# A nanobody against quinol monooxygenase YgiN

The site on this Actinomycetospora protein poses a mixed chemical problem. Helices, strands and a loop place hydrophobic side chains beside charged ones, so a binder must cover a greasy surface without stranding polar groups that would otherwise bond to water.

The target sequence, possibly one domain of the protein: MATAVETTFHGITLTEYDDLLRRLEFRPGGASEPGCLFHFATPTEDGFRGIDVWESTEAFDRFVRERLGPVLEHLGIASPEVRVTEVHNYLIASPDRRGGPVR

The starting nanobody: QVQLQESGGGLVEAGGSLRLSCLGSGLPFSVYNMGWFRQAPGKEREFVASIKGFTRSTNYADSVKGRFTISRDNAKNTVYLQMSSLKPEDTAVYYCAGGLNGQPTVWGQGTQVTVSS

The predicted pose of the binder on its target:
């Protein structure tokens, strides 16, 4: 069951957030963590909020245990606030509305 | 279904040691902040120790600092409380608790710890 995750980071700068993504090997508009279906982040008054969709709660839990937690600890970044909910449905606009892959 | 199950309680002599375990299920354990609370007869439940999910940083009540150690094994969905130099005033029901942010939202059923003189 797909899982929606909201992570709210307080007291974090743009530079710290970008360093976090670099160490996680998340690239804007590019490759992502196995099991992560969608990620975006927005600035907040004192930090950033990440919004994720994961293919399962287990995939998200493994990511936190093996990747995100260790990186936050290494960088000295405070634990984010987290909200975890079940995905009911989602819609993603097609990048190519004429169909088929570009060759 | 989200559950926490404590184990390891029992009777121990003053000055002794005991290790409590708490197994979590039905939750993304690695993001849960976990903790131990205790309640002696006729008293309110009080904080003992906590450990964050993401960073694993710890916090302790003053009354247990230096004697109790909280730890976690996220791969096993388990949090531990190692208790040493136990005193009769440590006698209580010990509860495992967890939450995503600042306060617990999930509680175990409790395990009795009795410290005799």
């Amino acid at each position: 069951m797909a899982t929606a995750v909201e992570t709210t980071f307080h007291g974090i700068t743009l530079t710290e957030y970008d360093d976090l993504l670099r160490r996680l090997e998340f690239r804007p508009g590019g490759a992502s963590e196995p099991g992560c279906l969608f990620h975006f982040a927005t600035p907040t008054e004192d930090g950033f909020r990440g919004i994720d969709v994961w293919e399962s709660t287990e995939a998200f839990d493994r990511f936190v245990r093996e990747r995100l937690g260790p990186v936050l600890e290494h960088l000295g970044i405070a634990s984010p606030e987290v909200r975890v909910t079940e995905v009911h449905n989602y819609l993603i606009a097609s990048p190519d509305r004429r169909g088929g892959p570009v060759r | 279904q989200v559950q926490l199950q404590e184990s390891g309680g029992g009777l121990v002599e003053a000055g002794g040691s005991l290790r409590l375990s708490c197994l979590g299920s039905g939750l993304p354990f690695s993001v849960y902040n976990m903790g131990w609370f205790r309640q002696a007869p006729g008293k309110e439940r009080e904080f003992v120790a906590s450990i964050k999910g993401f960073t694993r940083s710890t916090n302790y009540a003053d009354s247990v600092k230096g004697r109790f150690t909280i730890s976690r094994d996220n791969a096993k969905n388990t949090v531990y409380l190692q208790m040493s130099s136990l005193k009769p005033e440590d006698t209580a029901v010990y509860y495992c608790a967890g939450g995503l942010n600042g306060q617990p939202t999930v509680w175990g059923q409790g395990t009795q710890v009795t410290v005799s003189s």

Numbering runs sequentially along each chain, not by an antibody scheme. All structures and effects on binding described here come from computer prediction, not from experiment.

At the start, the binder's CDR1 loop lies against target residues T57 to R65. CDR2 reaches target L72, E73 and their neighbors, and CDR3 meets target E81 and V82. Each candidate carries substitutions in the binder and is compared with the reference, the best design so far.

## CDR1 and the target helix

Problem: Binder F29 hydrogen-bonds to target D61 through its backbone. What does F to K at position 29 do?

Solution: Predicted affinity decreases, and the candidate has no reliable placement on the target. A positive charge near D61 sounds attractive, but the phenylalanine ring may be needed to support the loop's shape.

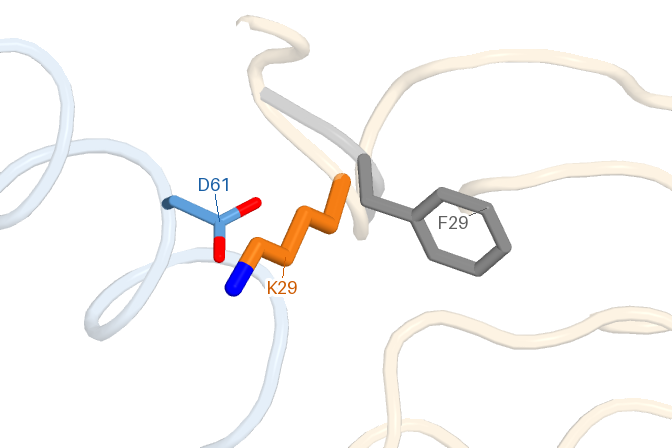
F to K at position 29 near target D61, with the old side chain gray, the new one orange and target residues blue. Here and below, any dashes link polar atoms that lie close in one sampled model; only those that persist from model to model count as bonds in the text.

Problem: Binder S30 bonds to target D61 through both backbone and side chain, and rests against V64 and R65. How does S to D at position 30 fare?

Solution: Predicted affinity decreases sharply, leaving the binding arrangement uncertain. Aspartate probably cannot replace the hydroxyl as a hydrogen-bond donor, and its charge would repel D61.

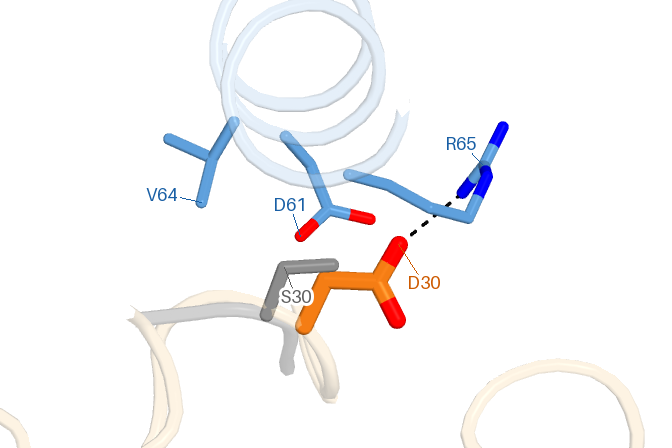
S to D at position 30, with target D61, V64 and R65.

Problem: Binder P28 lies against target T57, while S30 bonds to D61. What follows from P to Y at position 28 with S to Q at position 30?

Solution: There is a large decrease in predicted affinity, and no dependable complex emerges. Both side chains grow and may crowd the helix, but their effects cannot be separated.

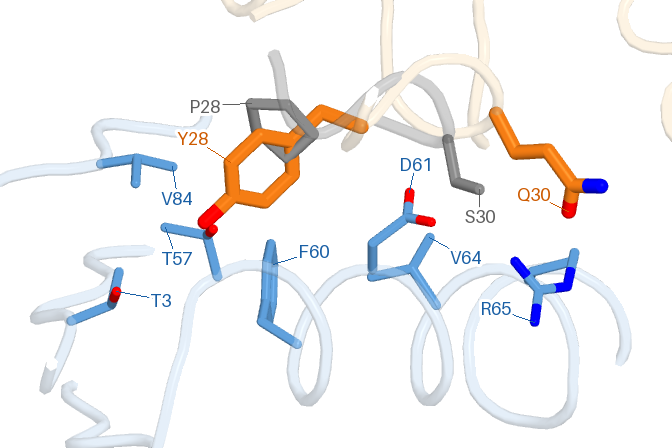
P to Y at position 28 and S to Q at position 30, with target residues including T57, F60, D61 and R65.

## The edge of CDR2

Problem: Binder T55 only grazes target E73, I77 and S79. Does T to D at position 55 matter?

Solution: Predicted affinity is essentially unchanged, so the reference stays. D55 just brushes target S79, and its charge probably remains in water.

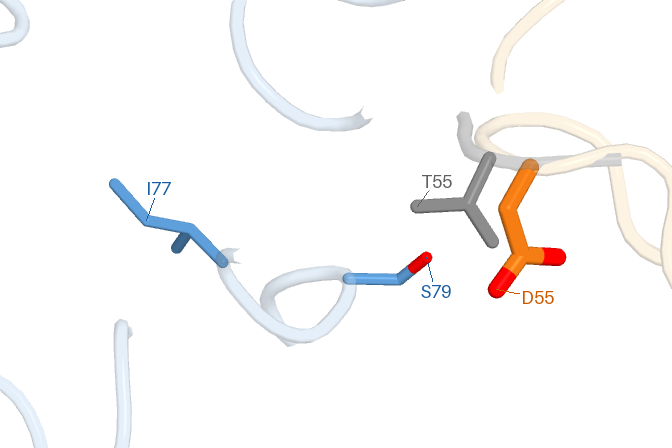
T to D at position 55, with target I77 and S79.

## CDR1 beside D61

Problem: Tyrosine, like serine, carries a hydroxyl. What happens with S to Y at position 30, where serine bonds to target D61?

Solution: Predicted affinity decreases steeply, with no trustworthy binding mode. The ring likely needs too much room and holds the hydroxyl too far out.

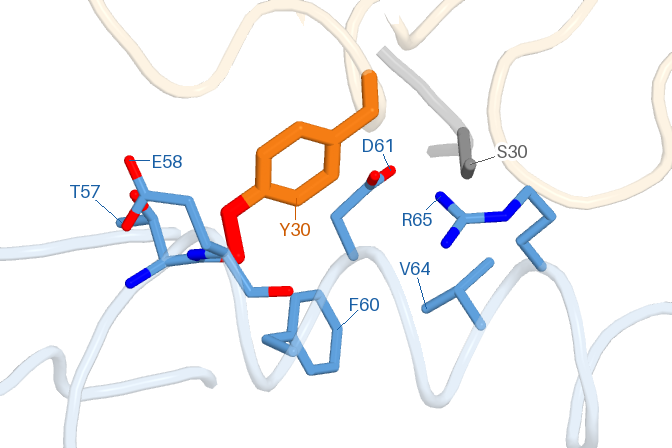
S to Y at position 30, with target residues including D61, V64 and R65.

Problem: Binder S30 touches both acidic D61 and basic R65 on the target. What about S to R at position 30?

Solution: A large decrease in predicted affinity follows, and the nanobody's position becomes uncertain. Since acidic, aromatic and basic replacements all fare poorly, serine's compact fit seems to matter more than the choice of charge.

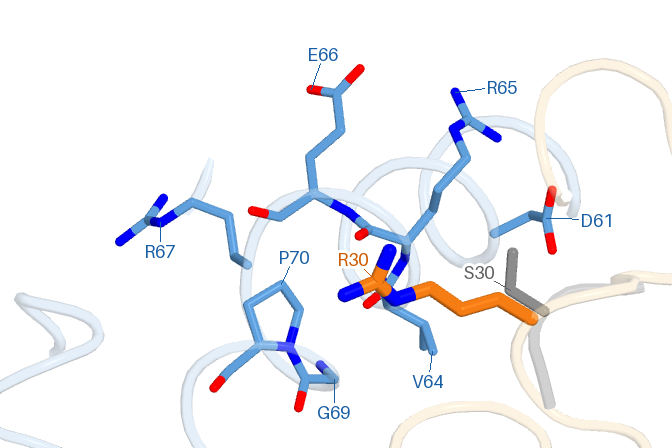
S to R at position 30, laid onto the earlier design's pose, with target residues including D61, V64 and R65.

## CDR2 around L72 and E73

Problem: Binder R56 forms a salt bridge with target E73. What is the effect of R to P at position 56?

Solution: Predicted affinity increases, and this candidate becomes the reference. P56 hardly reaches E73, but other contacts appear: the binder's G53 backbone bonds to target S79, T55 meets target L72, and L100 meets target V82. Proline may favor a snugger fit in this version of the loop, while an exposed salt bridge can be worth little in water.

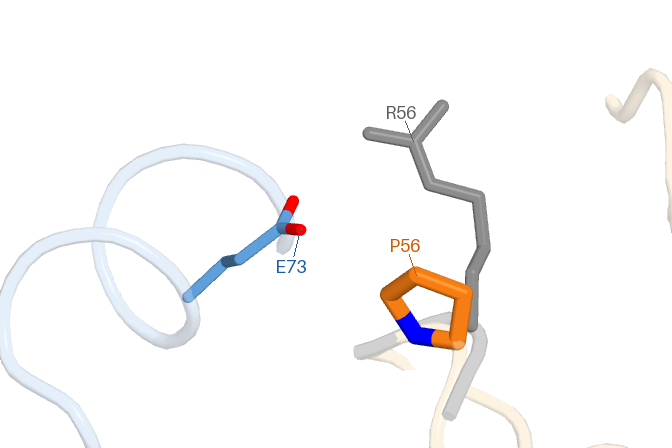
R to P at position 56, with target E73.

Problem: Binder F54 nestles among target V64, L68, L72, S79, P80 and V82. T55 now touches target L72 and E73 and bonds to S79. How do F to Y at position 54 and T to R at position 55 fare together?

Solution: Predicted affinity decreases greatly, and no convincing docked arrangement remains. Burying a hydroxyl in a greasy pocket could be costly, as could arginine's bulk next door. Either may be responsible.

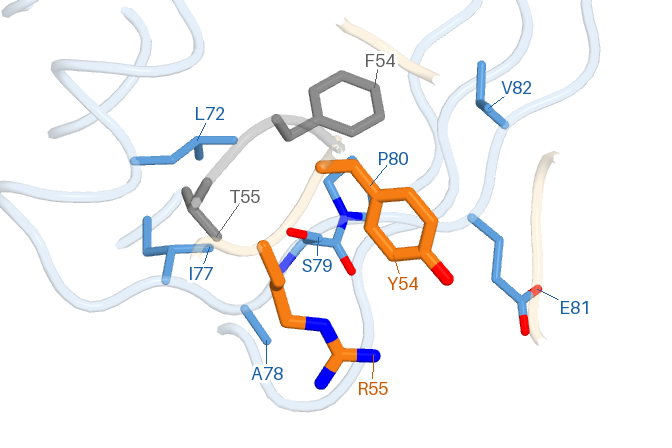
F to Y at position 54 and T to R at position 55, laid onto the earlier design's pose, with target residues including L72, S79, P80 and V82.

Problem: Binder T55 contacts target L72, E73 and S79, whereas Q103 has no lasting contact. What comes of T to V at position 55 with Q to R at position 103?

Solution: The pair increases predicted affinity, and both substitutions enter the reference. V55 still lies against L72 and E73, and bonds to S79 through its backbone. R103 stays clear of the target. A methyl in place of a hydroxyl plausibly suits L72, though this candidate alone cannot assign credit.

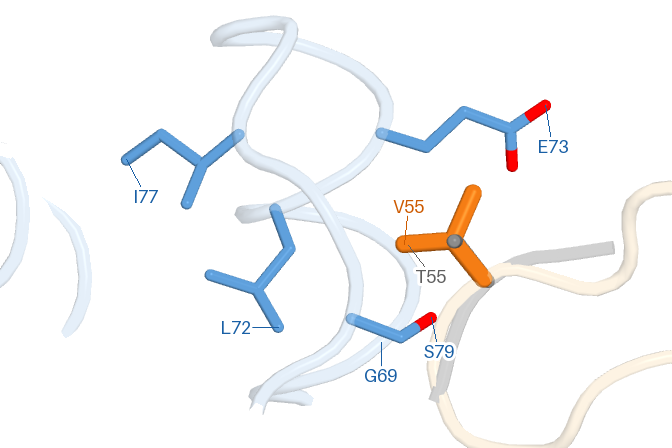
T to V at position 55, with target residues including L72, E73 and S79.

## CDR3 along the strand

Problem: Binder G99 has no persistent target contact, while N101 lies against target E81 and bonds to the backbone of V82. What do G to S at position 99 and N to V at position 101 do?

Solution: Predicted affinity decreases substantially. S99 makes no lasting contact either, and V101 only skims E81 and V82, although binder L100 gains contact with target V84. Losing the amide's hydrogen bond is a likely cost, but replacing glycine could also strain the loop.

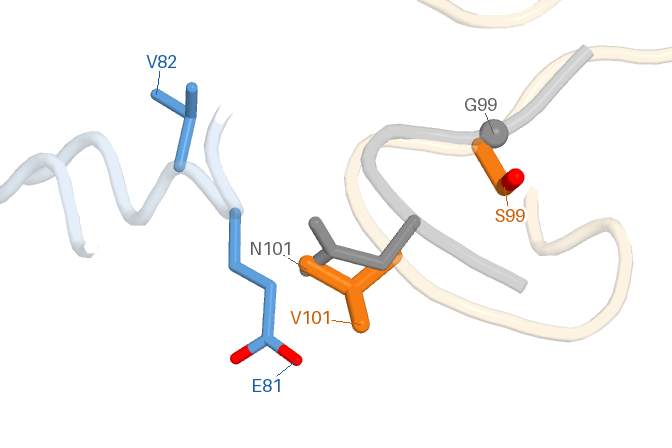
N to V at position 101 and G to S at position 99, with target E81 and V82.

## The CDR1 hydrogen bonds

Problem: Binder F29 and S30 both bond to target D61. What results from F to L at position 29 with S to A at position 30?

Solution: The decrease in predicted affinity is large. A30 keeps its backbone bond and its contacts with target V64 and R65, but lacks the hydroxyl, and L29 scarcely touches D61. Binder V31 also loses target V82, while F54 gains target F60 and L100 gains target V84. The two lost bonds to D61 probably outweigh the new packing, though neither substitution is isolated.

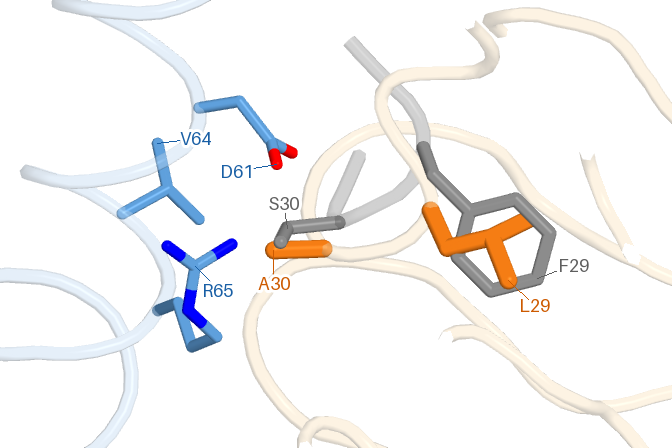
S to A at position 30 and F to L at position 29, with target D61, V64 and R65.

Problem: In the current reference, binder S30 still contacts target D61, V64 and R65. How does S to Y at position 30 behave in this background?

Solution: Predicted affinity again decreases sharply, without a credible placement. The substitutions adopted elsewhere apparently make no room for a ring here.

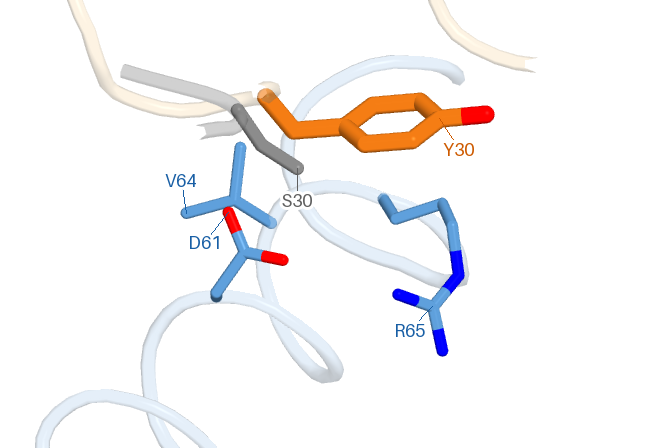
S to Y at position 30, with target D61, V64 and R65.

## The CDR2 turn

Problem: Binder P56 makes only glancing contact with target E73. What does the reversal, P to R at position 56, do now?

Solution: Predicted affinity holds about level, and the reference keeps proline. The salt bridge to E73 returns, but binder V55 loses its backbone bond to target S79. These may offset each other, so proline's earlier advantage seems to depend on the surrounding sequence.

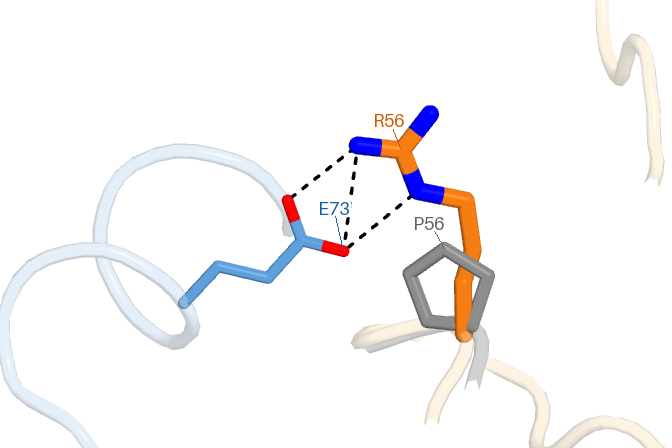
P to R at position 56, with target E73.

Problem: Binder V55 rests on target L72 and E73, with a backbone bond to S79. What happens on making V to T at position 55, leaving R103 in place?

Solution: Predicted affinity decreases. T55 touches the same residues and also bonds to S79, so the contacts explain little, though a nonpolar group may sit better against L72. This reversal shows that valine itself contributes; the effect of R103 alone remains untested.

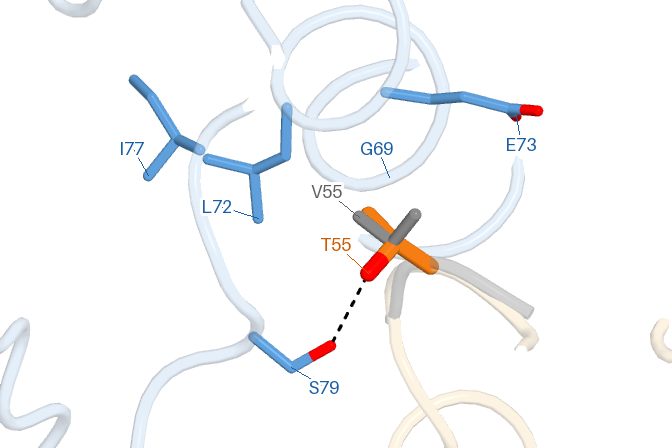
V to T at position 55, with target residues including L72, E73 and S79.

Problem: Binder F54 fills the pocket around target V64, L68 and L72, and V55 lies beside it on L72 and E73. What about F to S at position 54 with V to I at position 55?

Solution: Predicted affinity decreases heavily, and the complex is no longer well defined. Serine would leave much of the pocket empty, which seems the likelier cause, although isoleucine may contribute.

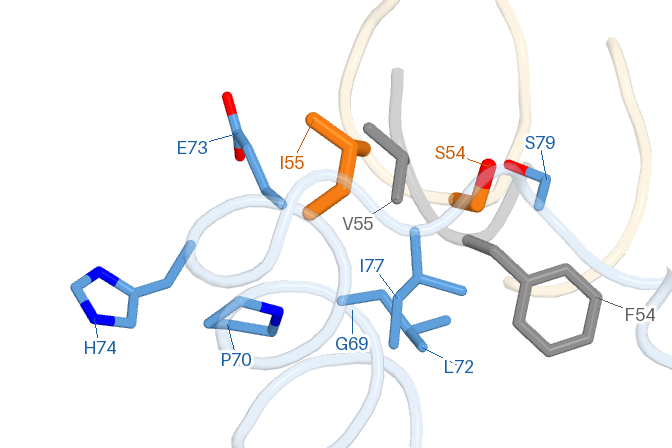
F to S at position 54 and V to I at position 55, laid onto the earlier design's pose, with target residues including L72, E73 and S79.

## CDR1 near T57

Problem: Binder L27 is only just in contact with target T57. How does L to Y at position 27 fare?

Solution: An increase in predicted affinity makes this the new reference. Y27 lies across target T57, E58 and D61. Its broad ring probably covers helix surface that leucine misses, and its hydroxyl suits the polar surroundings.

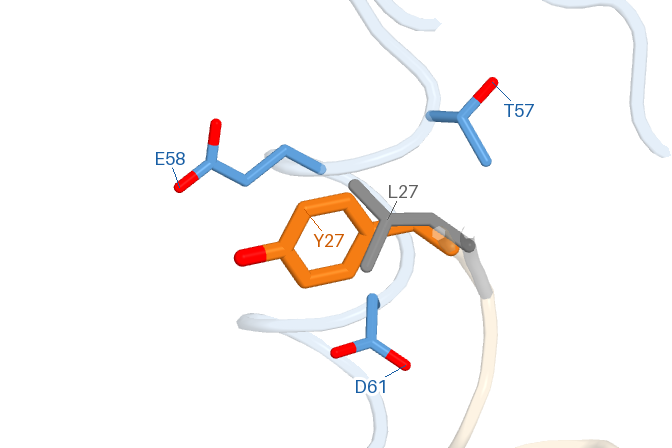
L to Y at position 27, with target T57, E58 and D61.

Problem: Binder Y27 covers target T57, E58 and D61, while S30 bonds to D61 and touches V64. What follows from Y to D at position 27 with S to D at position 30?

Solution: Predicted affinity decreases dramatically, and the binding geometry is unresolved. Both new acids would face an acidic stretch. D30 was already very costly alone, so D27's share is unknown.

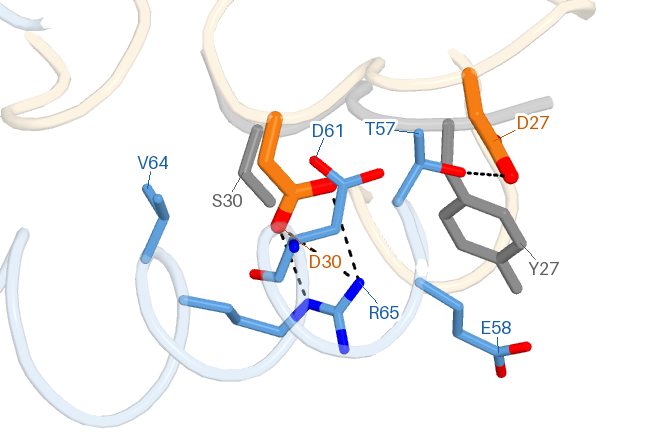
S to D at position 30 and Y to D at position 27, with target T57, E58, D61, V64 and R65.

## The hydrophobic pocket

Problem: Binder F54 contacts target V64, L68, L72, S79, P80 and V82. What does F to H at position 54 do?

Solution: This single substitution brings a large decrease in predicted affinity, with no reliable fit. Histidine is aromatic but smaller and more polar. Along with the tyrosine and serine candidates, this suggests that the pocket needs a fully nonpolar ring.

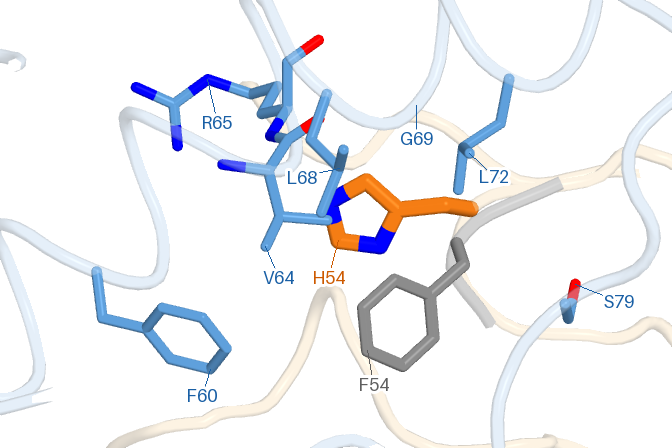
F to H at position 54, laid onto the earlier design's pose, with target residues including V64, L68 and L72.

## What the target wants

The best design carries L to Y at position 27, T to V at position 55, R to P at position 56 and Q to R at position 103. Its predicted affinity is far above that of the start, and its interface is modelled with confidence.

Its sequence: QVQLQESGGGLVEAGGSLRLSCLGSGYPFSVYNMGWFRQAPGKEREFVASIKGFVPSTNYADSVKGRFTISRDNAKNTVYLQMSSLKPEDTAVYYCAGGLNGRPTVWGQGTQVTVSS

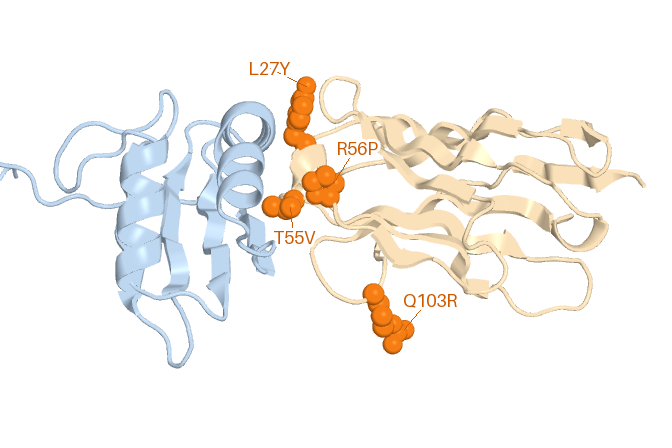
The whole final complex, with the target pale blue, the binder pale orange and side chains that differ from the start as orange spheres.

The predictions favor two anchors on the binder: nonpolar F54 in the pocket lined by target V64, L68, L72 and V82, and small, hydrogen-bonding S30 at target D61, supported by F29. Around them, they favor tyrosine at position 27 over the helix and valine at position 55 against target L72. Binder N101 appears worth keeping for its bond to the target V82 backbone, though it was changed only in a pair. Position 56 accepts proline or arginine once V55 and R103 are present, so the salt bridge to target E73 looks optional.

The predictions disfavor bulk or charge at position 30, lysine at position 29, polar side chains at position 54, and trading away hydrogen bonds to the target for a little extra packing.